**A Three-Helix Minibinder on a Bacterial CBS Domain Protein: Reading the Interface One Mutant at a Time**

A single tyrosine sat in the middle of this site, on a helical face where leucines and isoleucines lay between arginines and a few acids. The target was a bacterial CBS domain-containing protein, and the binder was a minibinder of 74 residues built from three helices. The structures were computed, and so were the outcomes: each substitution was judged by how confident a structure prediction model was in the interface, and nothing was measured.

The target sequence: MTLASLLRTGSPIVSIGPDATVFEAIGRMVEHNVGSILVTEGDALRGIFTERDYLRRIALEGRTSRETAVRDVMTADLITVSPEDSVDGCLATMTERKIRHLPVLRDGELLGVVSIGDLVRARLEEARGEVEGLKHFVTGGYPG

The starting binder: MSEIEELEKEIEEMTRGLKKFIAVNAGGGQSKEEVKKQIKELRESIKDLGSDNPLIKEEKEVIIDELDDVLEDD

Folding the sequences together gives this model.
Amino acid sequence: MTLASLLRTGSPIVSIGPDATVFEAIGRMVEHNVGSILVTEGDALRGIFTERDYLRRIALEGRTSRETAVRDVMTADLITVSPEDSVDGCLATMTERKIRHLPVLRDGELLGVVSIGDLVRARLEEARGEVEGLKHFVTGGYPG
Amino acid sequence: MSEIEELEKEIEEMTRGLKKFIAVNAGGGQSKEEVKKQIKELRESIKDLGSDNPLIKEEKEVIIDELDDVLEDD
Repeated sequence: MTLASLLRTGSPIVSIGPDATVFEAIGRMVEHNVGSILVTEGDALRGIFTERDYLRRIALEGRTSRETAVRDVMTADLITVSPEDSVDGCLATMTERKIRHLPVLRDGELLGVVSIGDLVRARLEEARGEVEGLKHFVTGGYPG
Repeated sequence: MSEIEELEKEIEEMTRGLKKFIAVNAGGGQSKEEVKKQIKELRESIKDLGSDNPLIKEEKEVIIDELDDVLEDD
């Protein structure tokens, strides 16, 4: 299974500018029910701001979310993937690098972001489909 | 429903605590010590959730490691 099948759901990209406050970023994350928000400047992906970034950089440094620009606390050294990458490969990367979100690009174009929860759900649904197919095979022959 | 629906609910519960913590604390006004205490409580709450399913365990471990990293940076 590749990321391409997950991206076909058509969810909008949730993003914010680098000069926006952390408070504004959190507001958009809550509004859209996401654990991260992409930081873009025009069409350029500049970074990602995550729940980990909030915990690590606001809580420890005594800063306020209202007075801190996202560019000052975001993750700028991004690990990105392509829609042709496998779900299992991405899960392995997330586990090894201890990250929960991967921006998805094709030829420099931002297509979206996938979370570890998205990938786990995809794997659970794949397993369910295999079990249901096997059940129909072994239980077939009942007229009805 | 199915075991899959229960596992999806567990995924959502593991992340809901973190999102709620961030939403509540986004306005500021708490001391560093109060925030640390709440992060520790969140960590323990998430640690107590979940099943033995390897995929759920992967998501849980990533979250727990993030919280541990925050607590150790002091």

In the starting model, the binder's helix 1 ran past the target's Y54 and L55, helix 2 leaned on A59 and L60, and helix 3 faced R52, R56, R100 and the stretch from I116 to L124. That design was the first incumbent, and every mutant was compared with the incumbent of its moment.

1. The first substitution was V70→P, near the end of the binder's helix 3, where the valine had rested against L55 and R56 of the target. The predicted effect on target engagement was a reduction relative to the incumbent, which stayed in place. The model gave no trustworthy placement for the proline, so there were no new contacts to read. Proline fits poorly inside a helix, and that was the likely reason.

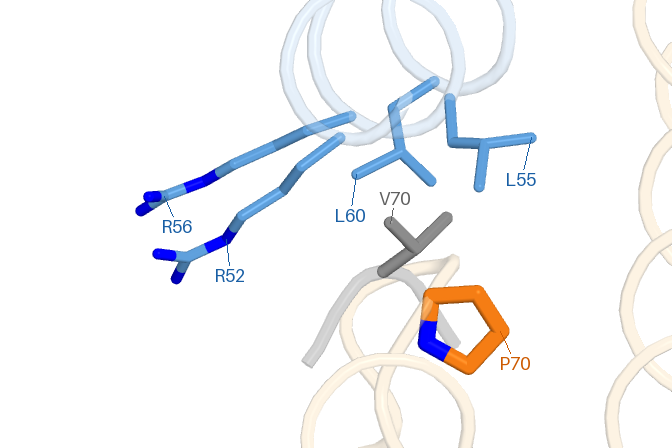
Close-up of V70→P laid onto the earlier design's pose, with the old side chain in gray, the new one in orange and target residues R52, L55, R56 and L60 in blue. Dashes in these pictures mark polar contacts in a single prediction; the discussion ignores those that don't recur across predictions.

2. The next mutant carried two substitutions on helix 3, I63→S and D73→E. Isoleucine 63 had lain against the target's R100, and aspartate 73 had formed a salt bridge with R56. Predicted affinity stood below that of the incumbent, which was kept. Neither new side chain was placed reliably. Serine gave up greasy surface while glutamate kept its charge, but the pair was never separated, so the blame could not be assigned.

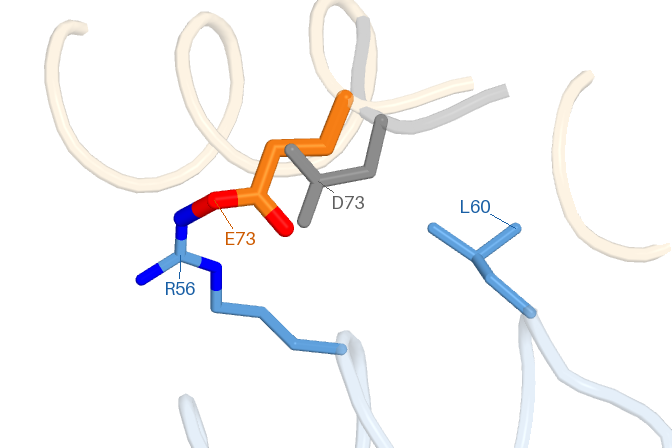
Close-up of D73→E, with target residues R56 and L60.

3. L55→S came next, at the start of helix 3, where the leucine had touched V120, R123 and L124 of the target. From what the model said, the substitution likely diminished binding, and the incumbent stood. The serine had no dependable pose. A small polar side chain probably could not replace the greasy contact that leucine had made with V120 and L124.

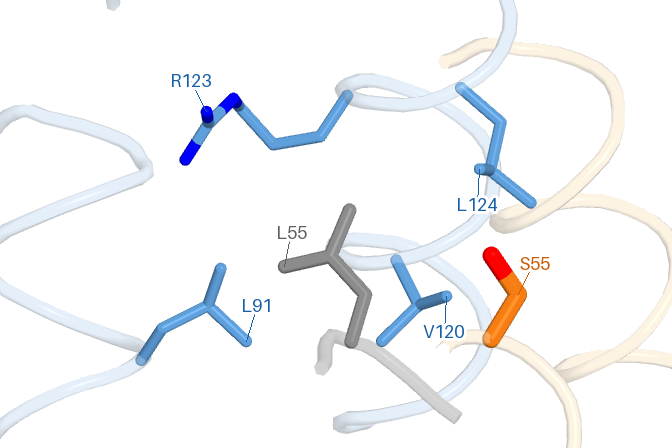
Close-up of L55→S laid onto the earlier design's pose, with target residues L91, V120, R123 and L124.

4. The fourth mutant was A26→I, at the end of helix 1. The alanine had sat against F23 and I26 of the target, while its backbone hydrogen-bonded to S65. With this substitution, affinity for the target would probably decrease, so the incumbent was retained. The isoleucine could not be located with confidence. Its extra bulk, in a spot that had held only a methyl group, was the likeliest problem.

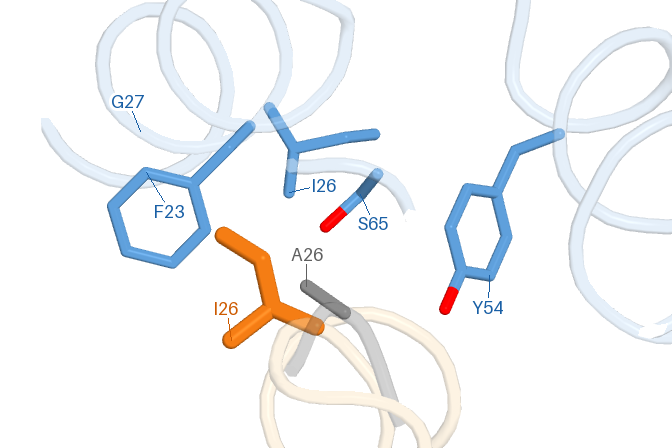
Close-up of A26→I, with target residues F23, I26, G27, Y54 and S65.

5. Then came a double mutant, I4→W with L55→D. Isoleucine 4, early in helix 1, had touched the target's R128, and leucine 55 had its contacts with V120, R123 and L124. With both in place, engagement with the target was predicted to be impaired, and the incumbent held. Neither residue gave a readable pose. An acid beside V120 and L124 fitted the earlier serine result at position 55, but tryptophan 4 was never tried alone and might have contributed.

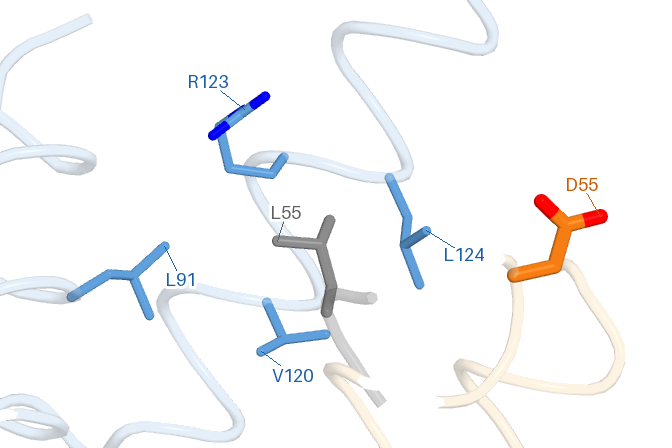
Close-up of L55→D laid onto the earlier design's pose, with target residues L91, V120, R123 and L124.

6. I22→A changed the middle of helix 1, where the isoleucine had reached I26, E51 and Y54 of the target. The short version was likely worse binding, and the incumbent was unchanged. No reliable contacts were seen for the alanine. It was probably too small to cover the surface the isoleucine had covered.

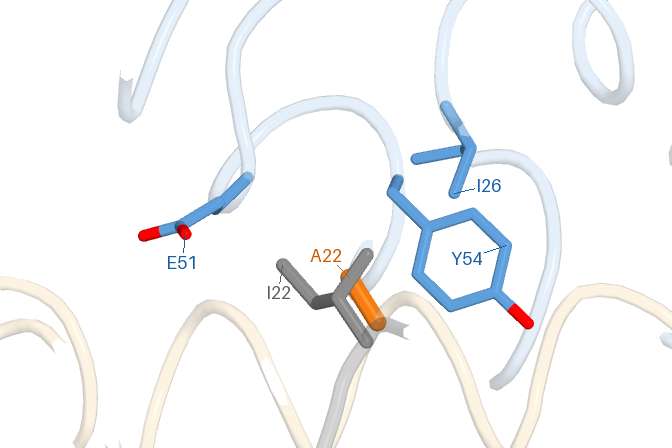
Close-up of I22→A, with target residues I26, E51 and Y54.

7. The next mutant paired I22→V with E66→A. Isoleucine 22 had the contacts just described, and glutamate 66, on helix 3, had lain against the target's R52 and R100. The predicted effect on target engagement was again a reduction, and neither substitution was carried forward. The model offered no firm position for either side chain. Valine was slightly smaller, and alanine removed a negative charge facing two arginines. Either loss could have mattered, and the mutant could not say which.

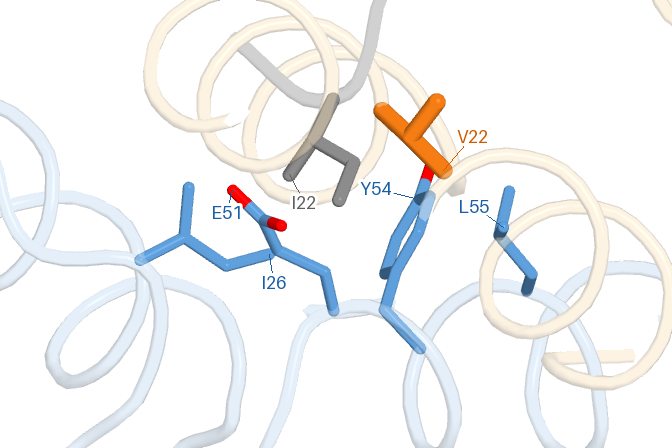
Close-up of I22→V laid onto the earlier design's pose, with target residues I26, E51, Y54 and L55.

8. L18→A sat one turn earlier on helix 1, where the leucine had touched E51 and L55 of the target. Predicted affinity stood below that of the incumbent, which remained. The alanine's position was uncertain. The likely reason was lost greasy surface against L55.

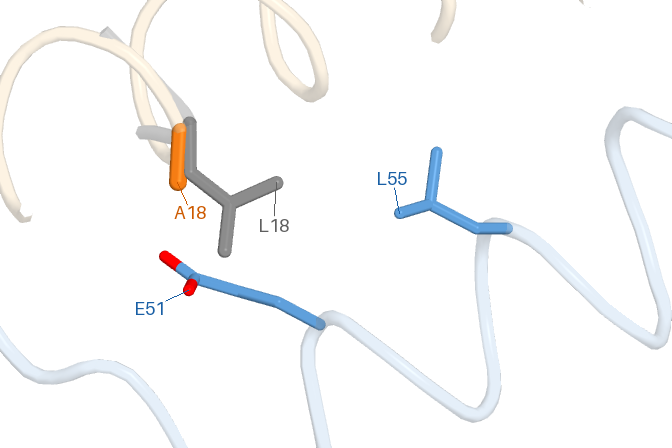
Close-up of L18→A, with target residues E51 and L55.

9. D73→T returned to the end of helix 3, this time alone, and replaced the aspartate that had paired with the target's R56. From what the model said, it likely had no effect on binding, and the incumbent was kept. Threonine lost the salt bridge but still touched R56. Elsewhere, binder K19 gained contacts with N33 and V34, and binder K36 gained one with L60. Those small gains may have offset the lost charge pair.

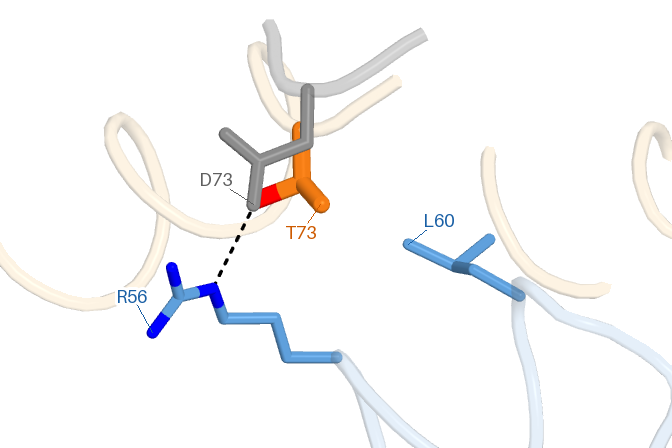
Close-up of D73→T, with target residues R56 and L60.

10. A26→F put an aromatic ring at the end of helix 1, where the alanine had met F23 and I26. Affinity would probably decrease, according to the model, and the incumbent stayed. The phenylalanine had no dependable placement. As with isoleucine at this position, size was the likely trouble.

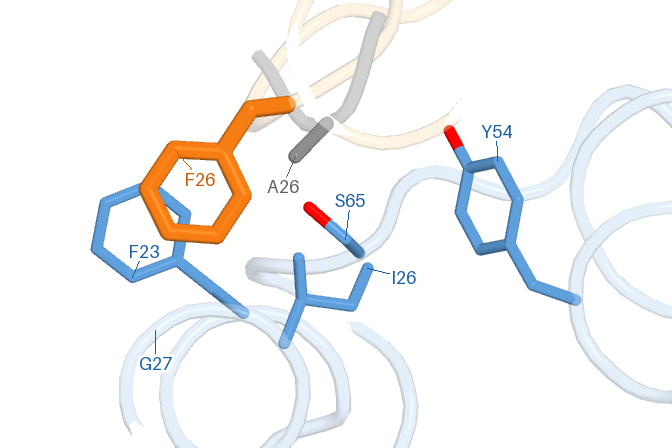
Close-up of A26→F, with target residues F23, I26, G27, Y54 and S65.

11. N53→T lay in the loop before helix 3, where the asparagine had made only marginal contact with the target's L124. With the substitution, engagement was predicted to be impaired, so the incumbent was retained. The threonine was not placed with confidence, and so slight an original contact did not explain the result.

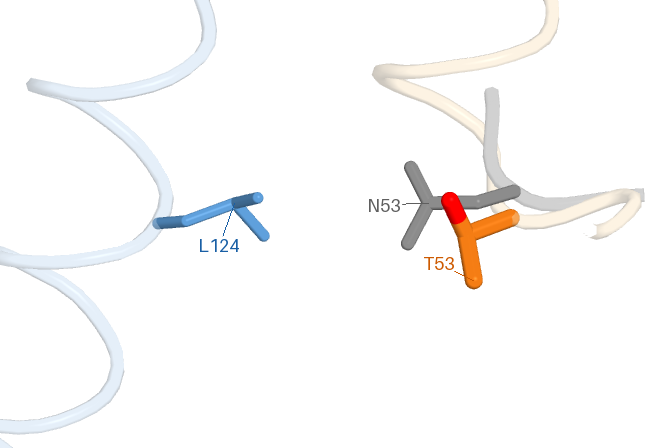
Close-up of N53→T, with target residue L124.

12. V62→Y stood on helix 3, where the valine had touched R100 and I116 of the target. In short, binding was likely worse, and the incumbent stood. No trustworthy tyrosine pose emerged. The side chain was much larger than valine, and it probably did not fit the space.

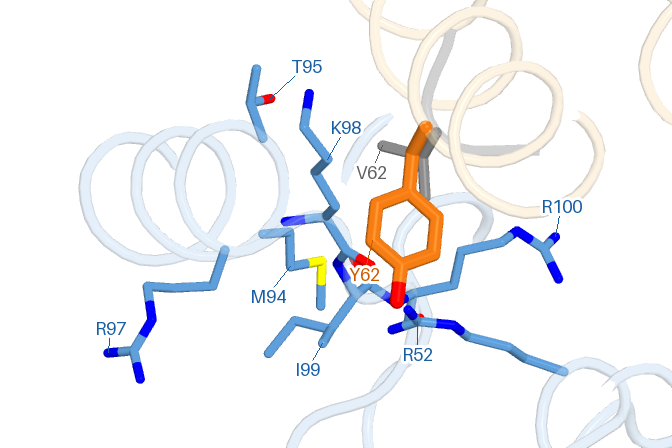
Close-up of V62→Y laid onto the earlier design's pose, with target residues R52, M94, T95, R97, K98, I99 and R100.

13. The next mutant joined K32→F, on helix 2, with E59→D, on helix 3. Lysine 32 had lain along the target's L60, and glutamate 59 against I116. The predicted effect on engagement was a reduction, and neither substitution was kept. Both new side chains lacked a clear pose. Phenylalanine added bulk, and aspartate kept the charge on a shorter side chain, but the two were not told apart.

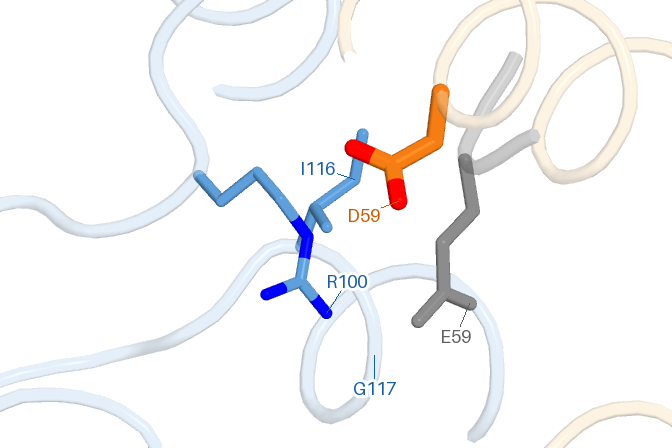
Close-up of E59→D laid onto the earlier design's pose, with target residues R100, I116 and G117.

14. E59→L went back to that helix 3 position, again replacing the glutamate beside I116. Predicted affinity stood far above that of the incumbent, and this mutant took its place. Leucine 59 still touched I116. Binder K19 gained contact with V34, and binder D69 gained a salt bridge with the target's K98, while binder D65 lost its contact with K98. A greasy side chain probably suited I116 better than a charged one.

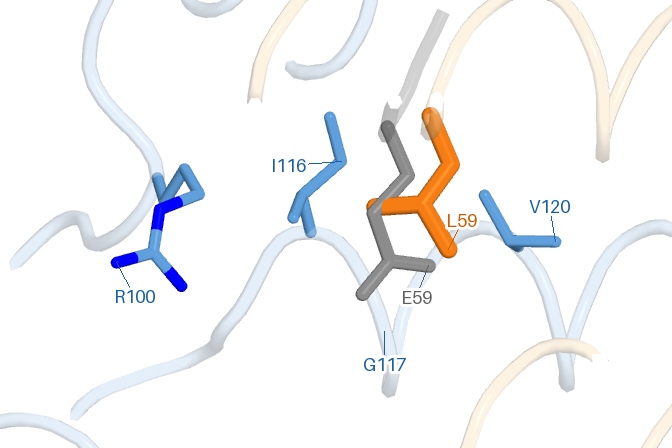
Close-up of E59→L, with target residues R100, I116, G117 and V120.

15. On that new incumbent came K19→R with K32→V. Lysine 19, on helix 1, had hydrogen-bonded to the backbone of N33 and touched V34; lysine 32 still lay on L60. From what the model said, the pair likely enhanced binding, and both substitutions were carried forward. Arginine 19 now hydrogen-bonded to N33 and to the backbone of V34, and formed a salt bridge with E51, though it also came near the like-charged R100. Valine 32 kept L60. Among the neighbors, I22 gained L55, A26 exchanged F23 for Y54, V70 gained L60 and I39 lost L55. The added polar contacts of arginine were a plausible cause, but valine's share was not isolated.

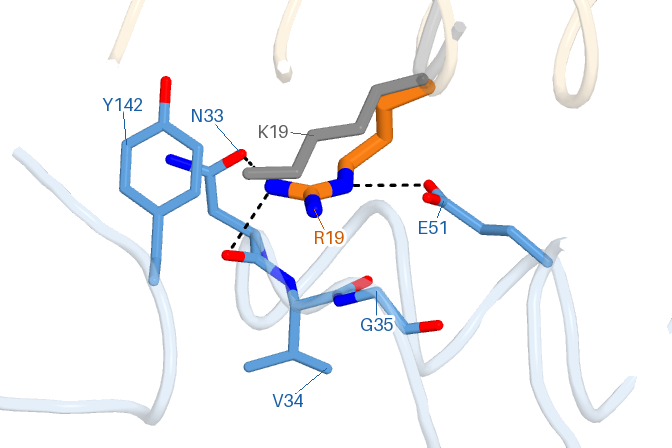
Close-up of K19→R, with target residues N33, V34, G35, E51 and Y142.

16. V62→S revisited the helix 3 position facing R100 and I116. Affinity for the target would probably increase, and the mutant became the incumbent. Serine kept R100 and gave up I116. Binder E12 gained a hydrogen bond to N33, binder I63 regained R100, and arginine 19 no longer crowded R100, while binder I4 lost L124. A small polar side chain probably sat more comfortably beside the charged R100.

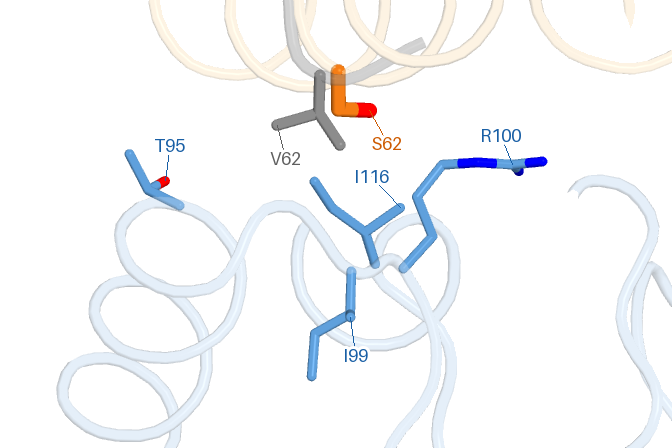
Close-up of V62→S, with target residues T95, I99, R100 and I116.

17. D74→H changed the binder's last residue, where the aspartate had only grazed L60. Engagement with the target was predicted to be preserved, no better and no worse, so the incumbent was kept. The histidine hydrogen-bonded to the backbone of R56 and touched R56 and L60. Those contacts brought no predicted gain, and nothing in the model showed why.

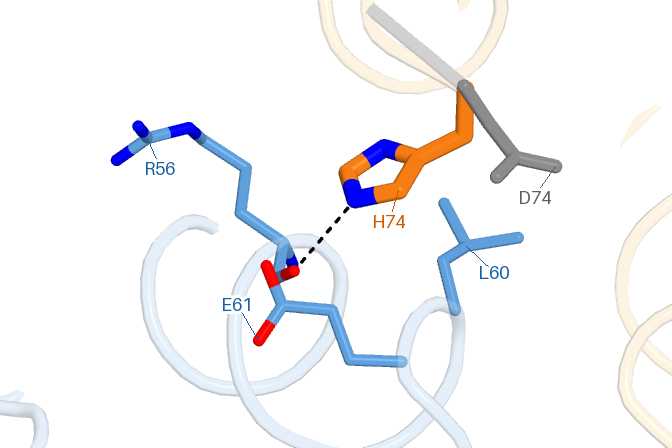
Close-up of D74→H, with target residues R56, L60 and E61.

The best design was therefore the mutant from paragraph 16, carrying K19→R, K32→V, E59→L and V62→S. It was predicted to be far better than the starting binder.

The final binder: MSEIEELEKEIEEMTRGLRKFIAVNAGGGQSVEEVKKQIKELRESIKDLGSDNPLIKELKESIIDELDDVLEDD

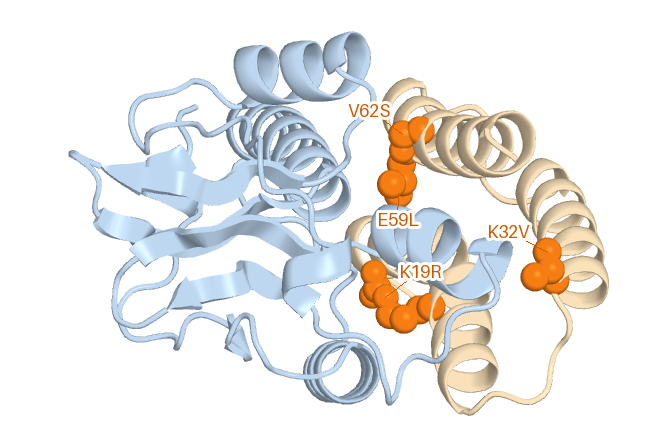
The whole final complex, with the target in pale blue, the binder in pale orange and the side chains that differ from the start as orange spheres.

What did this target want from a binder? The predictions favored a greasy stripe on helix 1, with leucine at 18 and isoleucine at 22 against the target's L55, I26 and Y54; alanine was too little at either place. At 26 they favored alanine itself, since isoleucine and phenylalanine both fared worse. On helix 3 they favored leucine at 55, near L124, and leucine at 59, near I116. The reason given for 59 should be held loosely, because leucine 59 showed no contact of its own in the final model.

Around R100, small and polar was favored at 62: serine did better than valine, and tyrosine did worse. Arginine at 19, reaching N33, V34 and E51, arrived together with valine at 32, so their credit stayed shared. Positions 73 and 74, near R56, tolerated threonine and histidine in turn.

The predictions advised against proline at 70, polar or acidic residues at 55, and bulk at 26 or 62. Threonine at 53 was also disfavored, for no visible reason. Doubt remained over positions 4, 63 and 66, which were changed only alongside others.